Antibody substitutions against a YdhG-like domain protein

A tryptophan sits in a loop of our target, the YdhG-like domain-containing protein from Bacillales. It offers a broad aromatic face, and the asparagine next to it offers an amide that can both give and accept hydrogen bonds. Facing them is an antibody Fv, made of a heavy and a light variable domain. All structures and binding effects here are computed estimates, and none has been tested by experiment.

The target sequence is: MASKRTVGKQSAKLDGHQQVVEFLKQLEHPLKAEIEEVRSIVLQAKEGITEQIKWNAPSFCFQNEDRVTFNLQGKGFFRLVFHCGAKKKAQATAGRLFQDSTGLLEWVADDRAIIKFTDRNDVEAKKDRLAEVVVRWLEVTS

The starting antibody is: VH: QVQLVQSGAEVKKPGASVKVSCKAFGYTFRLYGYHWVRQAPGQGLEWVGWINPFFGDTNYAQKFQGRVTMTRDTSISTAYMELSRLRSDDTAVYYCARLDGLNLEFDIWGQGTMVTVSS VL: DIQMTQSPSSVSASVGDRVTIACRASESISSYLNWYQQRPGKAPQLLIYAASNRASGVPSRFSGSGSGTDFTLTINSLQPEDFATYYCQQMKDELSTFGGGTKLEIK

The predicted pose of the binder on its target:
Amino acid sequence: MASKRTVGKQSAKLDGHQQVVEFLKQLEHPLKAEIEEVRSIVLQAKEGITEQIKWNAPSFCFQNEDRVTFNLQGKGFFRLVFHCGAKKKAQATAGRLFQDSTGLLEWVADDRAIIKFTDRNDVEAKKDRLAEVVVRWLEVTS
Amino acid sequence: QVQLVQSGAEVKKPGASVKVSCKAFGYTFRLYGYHWVRQAPGQGLEWVGWINPFFGDTNYAQKFQGRVTMTRDTSISTAYMELSRLRSDDTAVYYCARLDGLNLEFDIWGQGTMVTVSS
Amino acid sequence: DIQMTQSPSSVSASVGDRVTIACRASESISSYLNWYQQRPGKAPQLLIYAASNRASGVPSRFSGSGSGTDFTLTINSLQPEDFATYYCQQMKDELSTFGGGTKLEIK
């Protein structure tokens, strides 16, 4: 049986980790150290989290879907954006994906939330709850 | 003030190329993605593609693959779209827009550049 | 490319009417759907993002709903300034596609 010809040339995907490392190397942001600390916390929150550049910022993936993405466009602060890919519904009812017991999430849609960070002390105060809510988000959106 | 300002109208012959510029003001250019959208007279909006100015990587709509090239010059906060081998059905207003990474929408649009392709 | 089918292509309505515009994606786009308003000779302006959230300054008579493949824009109590063309846009995976548009005309 003749093999099917592949249409077009598949480009090798750049290593997502290397993309993020290079992005951060070139990044000029007053809170760069805090951004790198938050990145470490998210990466370590759960096994199987990977990273890439998506939407012009570092983005964290789980099970091949982007779920948590930096927004670095603010001055004097930065945000993590929690969002869903194609597989967003764990529940049939209208409303938020889950009840956030950490108090960190600012919901901007039923399936989209933000955490804002302003300085080193703010990151320190939020770090354990950040790790917890990342795990919860990934569980609900799996 | 935050805005995108595009280059002026162009008149081209079939077979030529056109390069439209989109200059950003009032914010950090390379922290946003830049998308190009065109609209033929009396027609709807048609997405052309986008560029990530940080690395210069691009994605184009299948229809334009092989004819469009998007570039940028971060030193002057400017994105470019070049369309080659022009045809009469490439006559359109070409818009640039920035992607807001927080809400994943085009929050700022350029004023548009009319490109007319006529024999 | 993900296809976006928008209906109706045009609608005639009167000030004070309620209008509903539909948008359907060829595959699930979750809630990555935006609505734009475009007046003649102007660039489009954002109306709704993430399927249901009004952009800053958008009147409450505009509402969006839906997720997955089926989405609607509803305009309650039409005003004279609402007669324009409306576009849906999918924004999944950094790629984008627009619906064909709905022209809203005064009856």

Numbering runs sequentially along each chain and follows no antibody scheme. Antibody residues are labelled heavy or light, and all others, including that pair, Trp55 and Asn56, belong to the target. Each mutant is built from the best design so far, the incumbent, and compared with it.

Begin with heavy Tyr32 in CDR-H1, which rests against target Gln73 and hydrogen-bonds through its backbone to Asn56. In what direction, if any, would heavy Y32R move binding? Predicted binding stays about where it is, and we keep the starting design. The arginine still lies against Gln73 but lacks the bond to Asn56. Heavy Leu31 lets go of Gln73 while heavy Asp100 gains a hydrogen bond to it, so the losses and gains may roughly cancel.

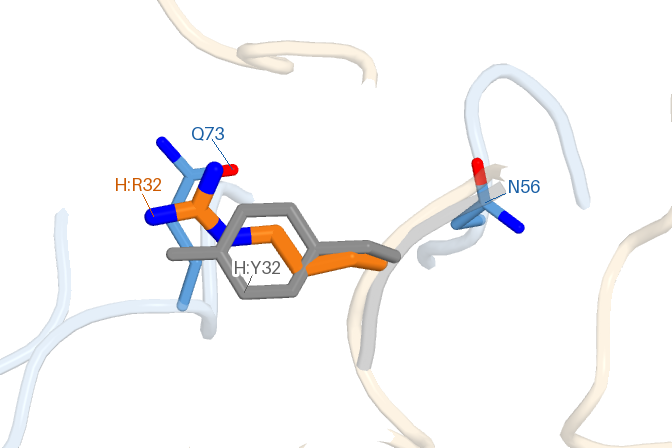
Heavy Y32R is shown with the old side chain in gray, the new one in orange, and target Asn56 and Gln73 in blue. In every panel, a dashed line is a polar contact in that particular model; a bond that most other predictions lack is treated as absent in the text.

Heavy Leu102 in CDR-H3 lies against target Asn71, Arg79 and Ile114, and its backbone bonds to Arg112. Light Ser30 only grazes Cys84, Gly85 and Asp111. Can you say whether heavy L102N with light S30L raises binding? It doesn't; the prediction is lower. The asparagine hydrogen-bonds to Asn71 but gives up the packing and the Arg112 bond, while the new light-chain leucine settles along Cys84 through Lys87. A partly buried amide may cost more than its bond repays, though we cannot separate the two substitutions.

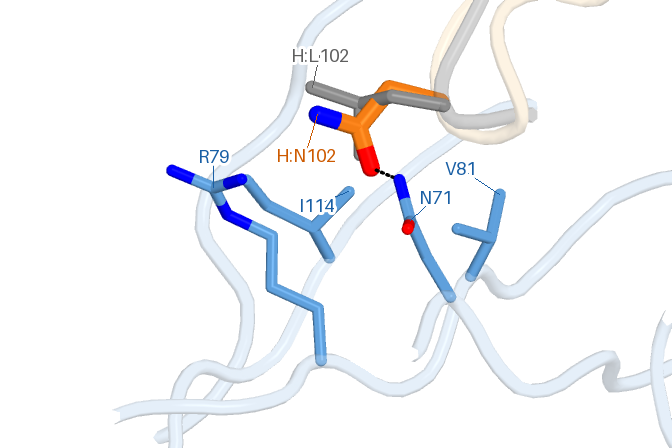
Heavy L102N is shown with target Asn71, Arg79, Val81 and Ile114.

Now pair heavy L102P, at that same leucine, with heavy R30I, where the arginine's backbone bonds to target Asn56. Would this mutant be preferred over the incumbent? No, the incumbent is predicted to bind far better. The proline touches Asn71 and Val81 and keeps the Arg112 bond, but the isoleucine finds no stable contact. Heavy Leu31 trades its packing on Gln73 for Phe23, which heavy Phe55 loses. Either substitution could be distorting its loop, since both restrict the backbone.

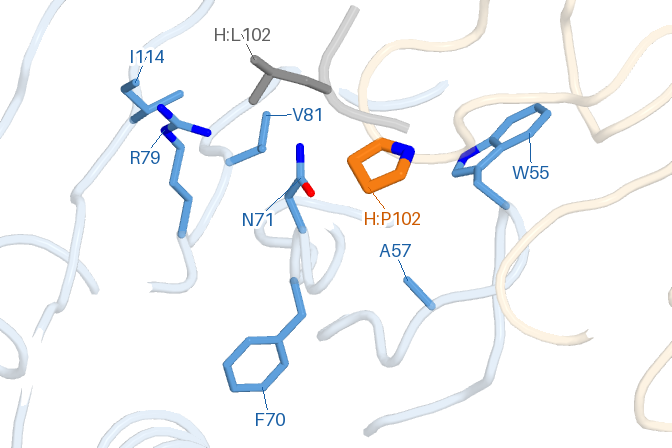
Heavy L102P is shown among target residues including Asn71, Arg79, Val81 and Ile114.

Light Asp93 in CDR-L3 forms a salt bridge with target Lys54. Could light D93A weaken the interaction? Yes, and the predicted loss is large. Alanine makes no lasting contact, and although heavy Leu99 now meets Trp55, heavy Leu31 loses its backbone bond to Gln73. This substitution comes alone, so we can reasonably infer that the carboxylate helps anchor this pose.

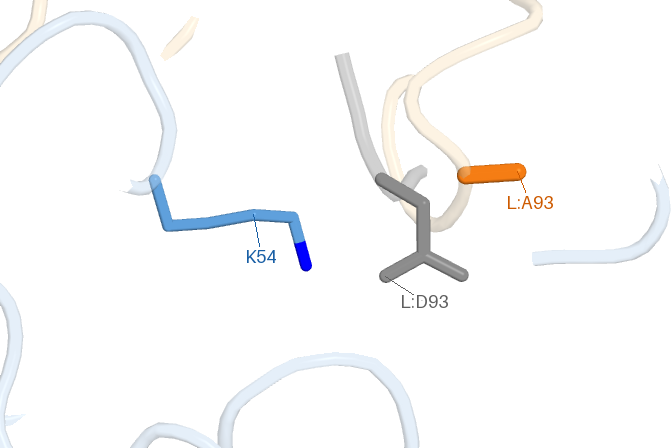
Light D93A is shown with target Lys54.

Heavy Gly33 just brushes target Asn56. Which way, if at all, would heavy G33R move binding? Downward, in the prediction. The arginine does gain a hydrogen bond to Asn56, so the contacts alone don't explain the drop. Fitting a long, charged side chain where there was none may cost more than the bond returns.

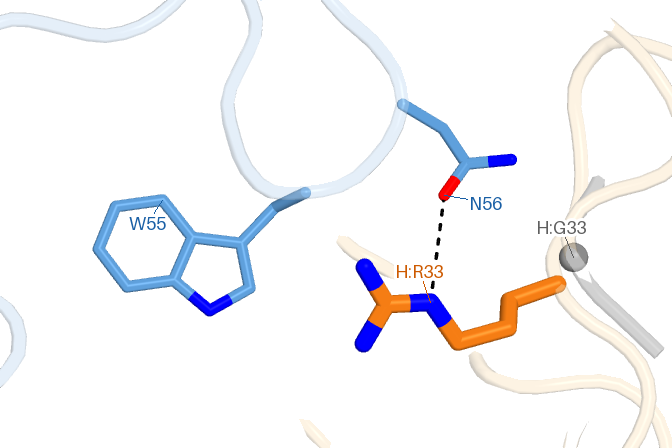
Heavy G33R is shown with target Trp55 and Asn56.

Heavy Leu104 leans on target Trp55 and Arg112. Would you say that heavy L104P raises binding? It doesn't; computed binding is about level, and the incumbent stays. Proline leaves Trp55 and only skims Arg112, and heavy Leu31 no longer packs against Gln73. The contacts of heavy Leu104 apparently add little, or a stiffer loop makes up for them.

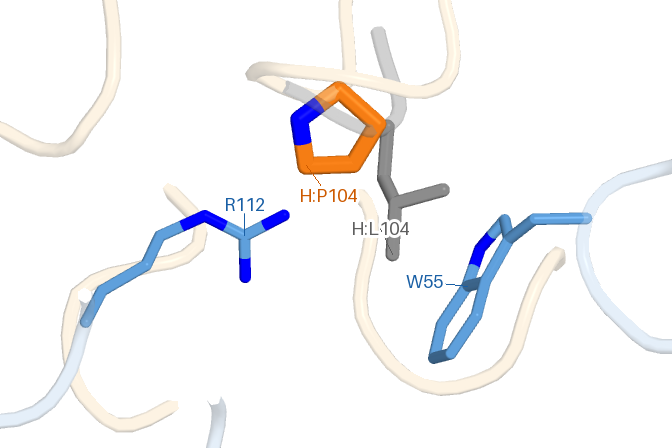
Heavy L104P is shown with target Trp55 and Arg112.

Light Ser96 in CDR-L3 has no regular contact with the target. Would light S96T be preferred over the incumbent? No, the incumbent is expected to bind better. Threonine makes no steady contact either, while heavy Leu99 gains packing against Trp55 and heavy Asn103 a backbone bond to Arg112. Those gains leave the loss unexplained, though the added methyl might disturb how the antibody's loops fit together.

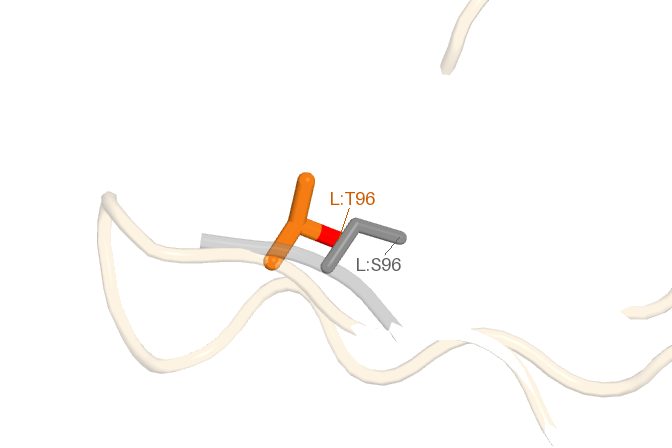
Light S96T is shown, with no target residue near enough to draw.

Heavy Phe55 in CDR-H2 nestles against target Glu22, Phe23 and Ile53, and heavy Leu104, as we have seen, against Trp55 and Arg112. Could heavy F55Y with heavy L104K weaken the interaction? Yes, it is predicted to. The tyrosine keeps Glu22 and bonds to the backbone of Gln19, but leaves Phe23 and Ile53. The lysine retains only Trp55. Satisfying the hydroxyl may pull the ring off its hydrophobic partners, although the lysine's charge could also be responsible.

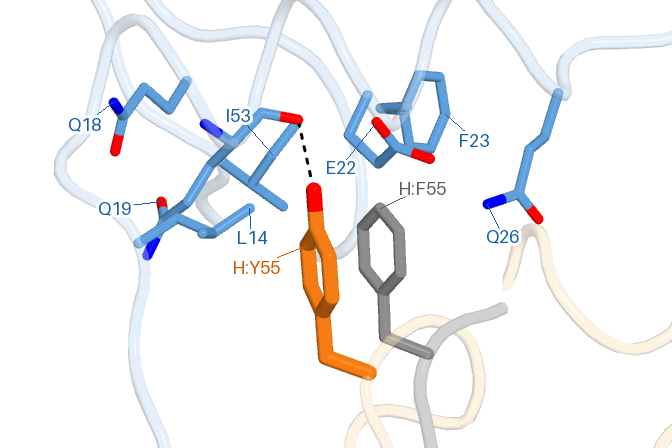
Heavy F55Y is shown among target residues including Gln19, Glu22, Phe23 and Ile53.

Heavy Arg30 reaches target Asn56 through its backbone, and heavy Asn103 scarcely meets Arg112. In what direction, if any, would heavy R30G with heavy N103S move binding? The modelled direction is downward. Glycine keeps the backbone bond and serine the same faint contact, so the interface shows no clear cause. One possibility is that glycine loosens CDR-H1, making the loop costlier to order on binding.

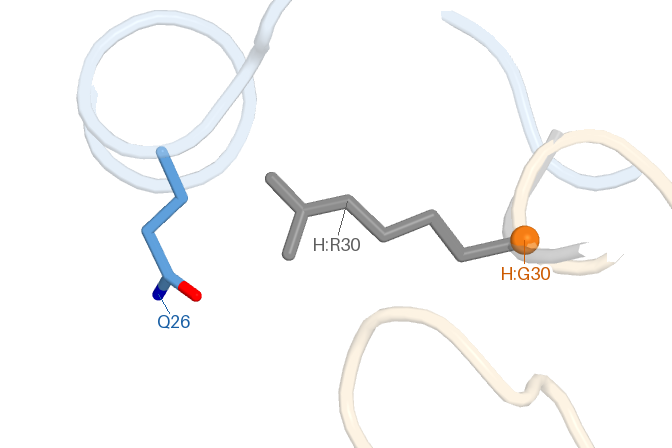
Heavy R30G is shown with target Gln26.

Light Tyr32 in CDR-L1 hydrogen-bonds to target His83 and the backbone of Cys84, and it covers Gly85. Can you tell whether light Y32D raises binding? It doesn't; the prediction is essentially flat, so tyrosine stays. Aspartate exchanges all those contacts for a salt bridge with Arg112. Two quite different chemistries seem to be worth about the same here.

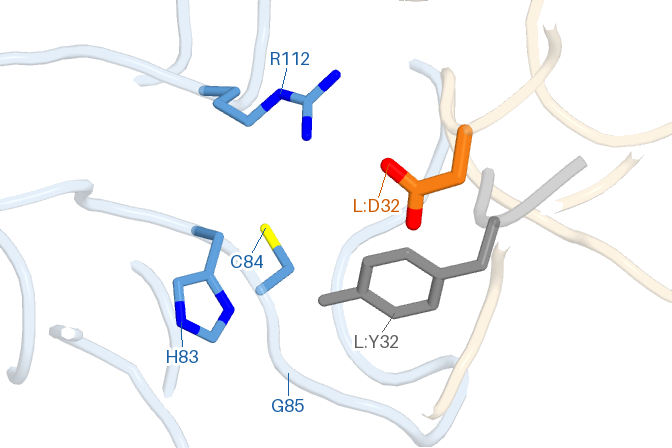
Light Y32D is shown with target His83, Cys84, Gly85 and Arg112.

Return to heavy Tyr32, with its contacts to target Asn56 and Gln73, and add light Glu94, which lies along Lys54 and Trp55 and bonds to the tryptophan's backbone. Would heavy Y32N with light E94M be the better choice for engaging the target? No, the prediction favors the incumbent. The asparagine bonds to Gln73 but loses Asn56, and the methionine keeps only the packing against Trp55. Heavy Leu31 releases Gln73, while heavy Thr28, heavy Phe54 and heavy Asn103 pick up Gln73, Leu27 and Arg112, respectively. The lost bonds to the tryptophan's loop may matter most, but neither substitution is tested alone.

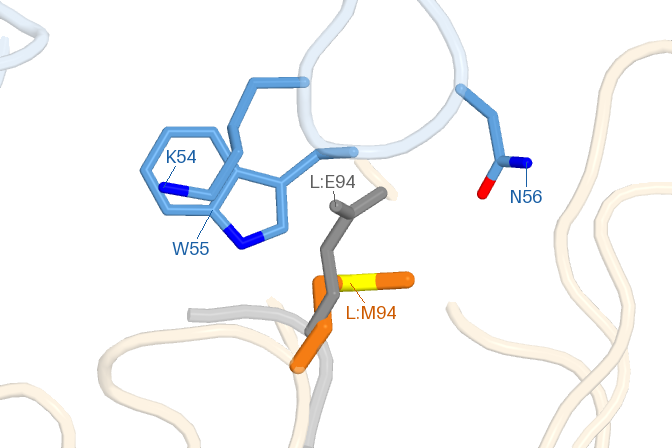
Light E94M is shown with target Lys54, Trp55 and Asn56.

Consider heavy Gly33 again, at the edge of target Asn56. Could heavy G33A weaken the interaction? Unlikely; it is predicted to stay similar, and the incumbent is kept. Alanine lightly touches Trp55 and Asn56. Heavy Asn52 moves its hydrogen bond to the backbone of Asn56, heavy Phe54 gains a backbone bond to that residue, and heavy Trp50 meets Arg5. Set beside the arginine mutant, this suggests room for a methyl but not for a long, charged chain.

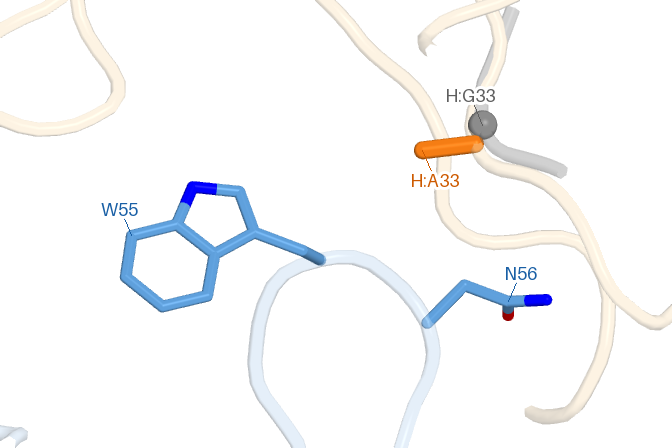
Heavy G33A is shown with target Trp55 and Asn56.

Heavy Leu31 holds target Gln73 by packing and a backbone bond, while light Glu94 holds Lys54 and Trp55. Where, if anywhere, would heavy L31Y with light E94Y take binding? Far downward, by prediction. The antibody no longer settles into a reliable pose, so there are no new contacts to interpret. One or both rings may be too bulky for the space available.

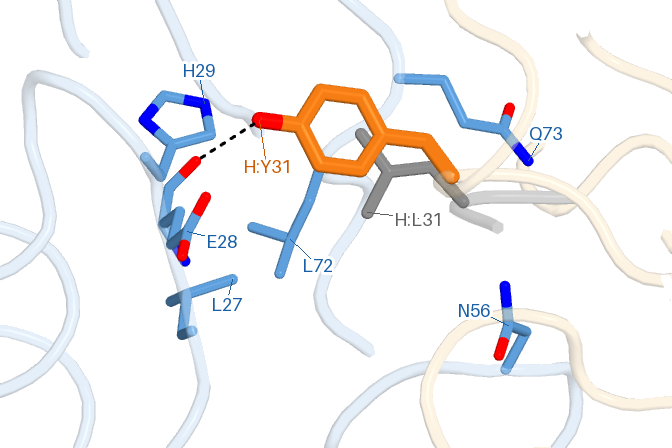
Heavy L31Y is shown among target residues including Leu27, Asn56, Leu72 and Gln73.

Recall that heavy Leu102 presses on target Asn71, Arg79 and Ile114, with its backbone bonded to Arg112. Can you say whether heavy L102A raises binding? It does in the prediction, and this mutant becomes the incumbent. Alanine keeps the Arg112 bond and sheds the packing. Elsewhere, heavy Leu31 shifts its packing from Gln73 to Leu72, heavy Tyr32 bonds to the backbone of Gln73, and the backbone of heavy Phe54 bonds to Asn56. Heavy Leu104 parts from Trp55, and light Glu94 from Lys54. A small side chain against the target's strands may let the other heavy loops seat better, without asparagine's polarity or proline's constraint, though both of those come paired with another substitution.

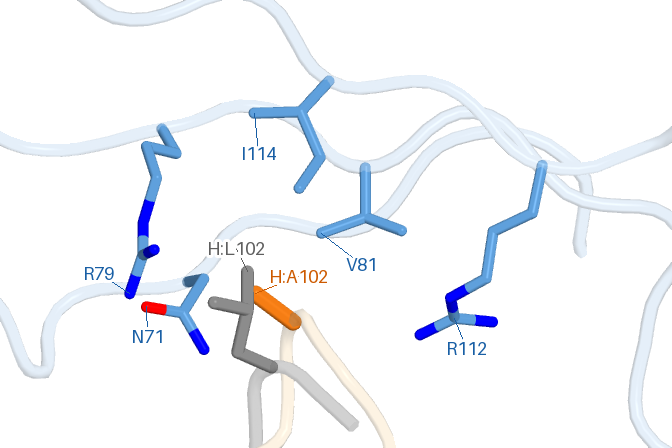
Heavy L102A is shown with target Asn71, Arg79, Val81, Arg112 and Ile114.

In this new incumbent, heavy Pro53 in CDR-H2 hardly reaches target Asn56, and heavy Phe106 in CDR-H3 has no persistent target contact. Would heavy P53T with heavy F106L be preferred? Yes, it is predicted to bind better, and both substitutions are carried forward. The threonine hydrogen-bonds to Asn56 through both backbone and side chain, while the leucine still has no steady partner on the target. The pose shifts, with heavy Ala102 coming against Asn71 and heavy Phe54 leaving Gln26. Threonine supplies a backbone NH and a hydroxyl that proline lacks, which is a plausible explanation, but the leucine may contribute from within the antibody.

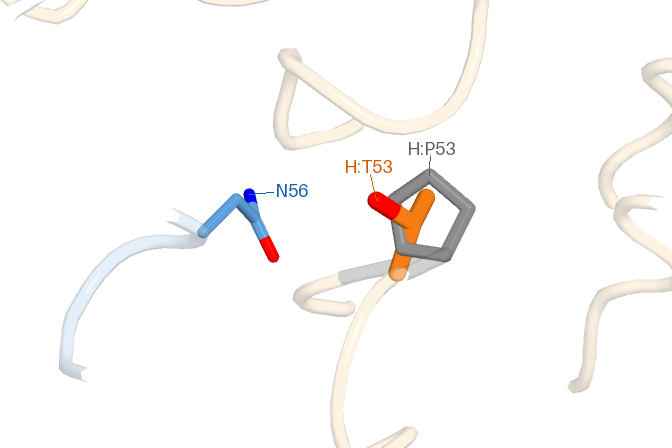
Heavy P53T is shown with target Asn56.

The best design overall thus carries heavy P53T, L102A and F106L, and it is predicted to bind far better than the start, with a confidently modelled interface.

Its sequence is: VH: QVQLVQSGAEVKKPGASVKVSCKAFGYTFRLYGYHWVRQAPGQGLEWVGWINTFFGDTNYAQKFQGRVTMTRDTSISTAYMELSRLRSDDTAVYYCARLDGANLELDIWGQGTMVTVSS VL: DIQMTQSPSSVSASVGDRVTIACRASESISSYLNWYQQRPGKAPQLLIYAASNRASGVPSRFSGSGSGTDFTLTINSLQPEDFATYYCQQMKDELSTFGGGTKLEIK

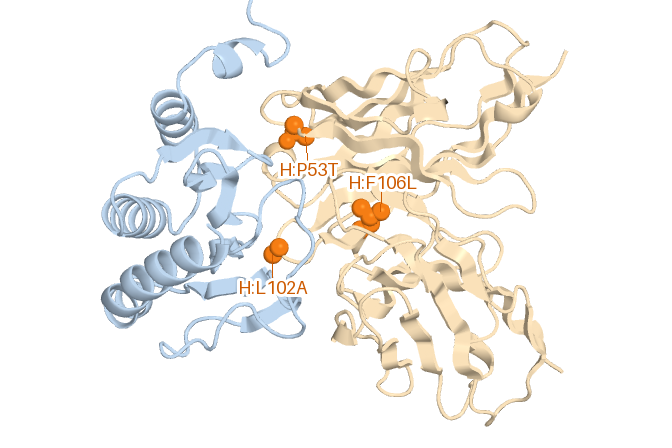
The whole final complex is shown with the target in pale blue, the antibody in pale orange, and the side chains that differ from the start as orange spheres.

What, then, does this target want from a binder? The predictions favor hydrogen bonds around target Asn56, supplied by the short polar side chains of heavy Asn52 and Thr53 and the backbones of heavy Tyr32, Thr53 and Phe54. Beside these they favor hydrophobic side chains, with heavy Leu31, Phe54 and Phe55 together covering target Phe23, Ile53 and Leu72. Against the strands they favor a small CDR-H3 tip, where heavy Gly101 and Ala102 bond to target Arg112 through their backbones.

On the light chain, the predictions favor keeping Asp93 and, less certainly, Glu94, though their partners depend on the pose. In the final model light Asp93 bonds to the backbone of target Lys88 instead of pairing with Lys54, and light Glu94 bonds to Trp55. Light Tyr32 lies against target Lys88, Ala109, Asp111 and Arg112. That position, like heavy 32 and heavy 104, tolerates a very different residue in the starting design.

The predictions argue against removing the acid at light 93, placing arginine at heavy 33, or enlarging light 96 to threonine. With less certainty, because the substitutions come in pairs, they also disfavor isoleucine or glycine at heavy 30, asparagine or proline at heavy 102, and tyrosine at heavy 31, heavy 55 or light 94. On the whole they favor side chains that leave the loop backbones room to bond with the target.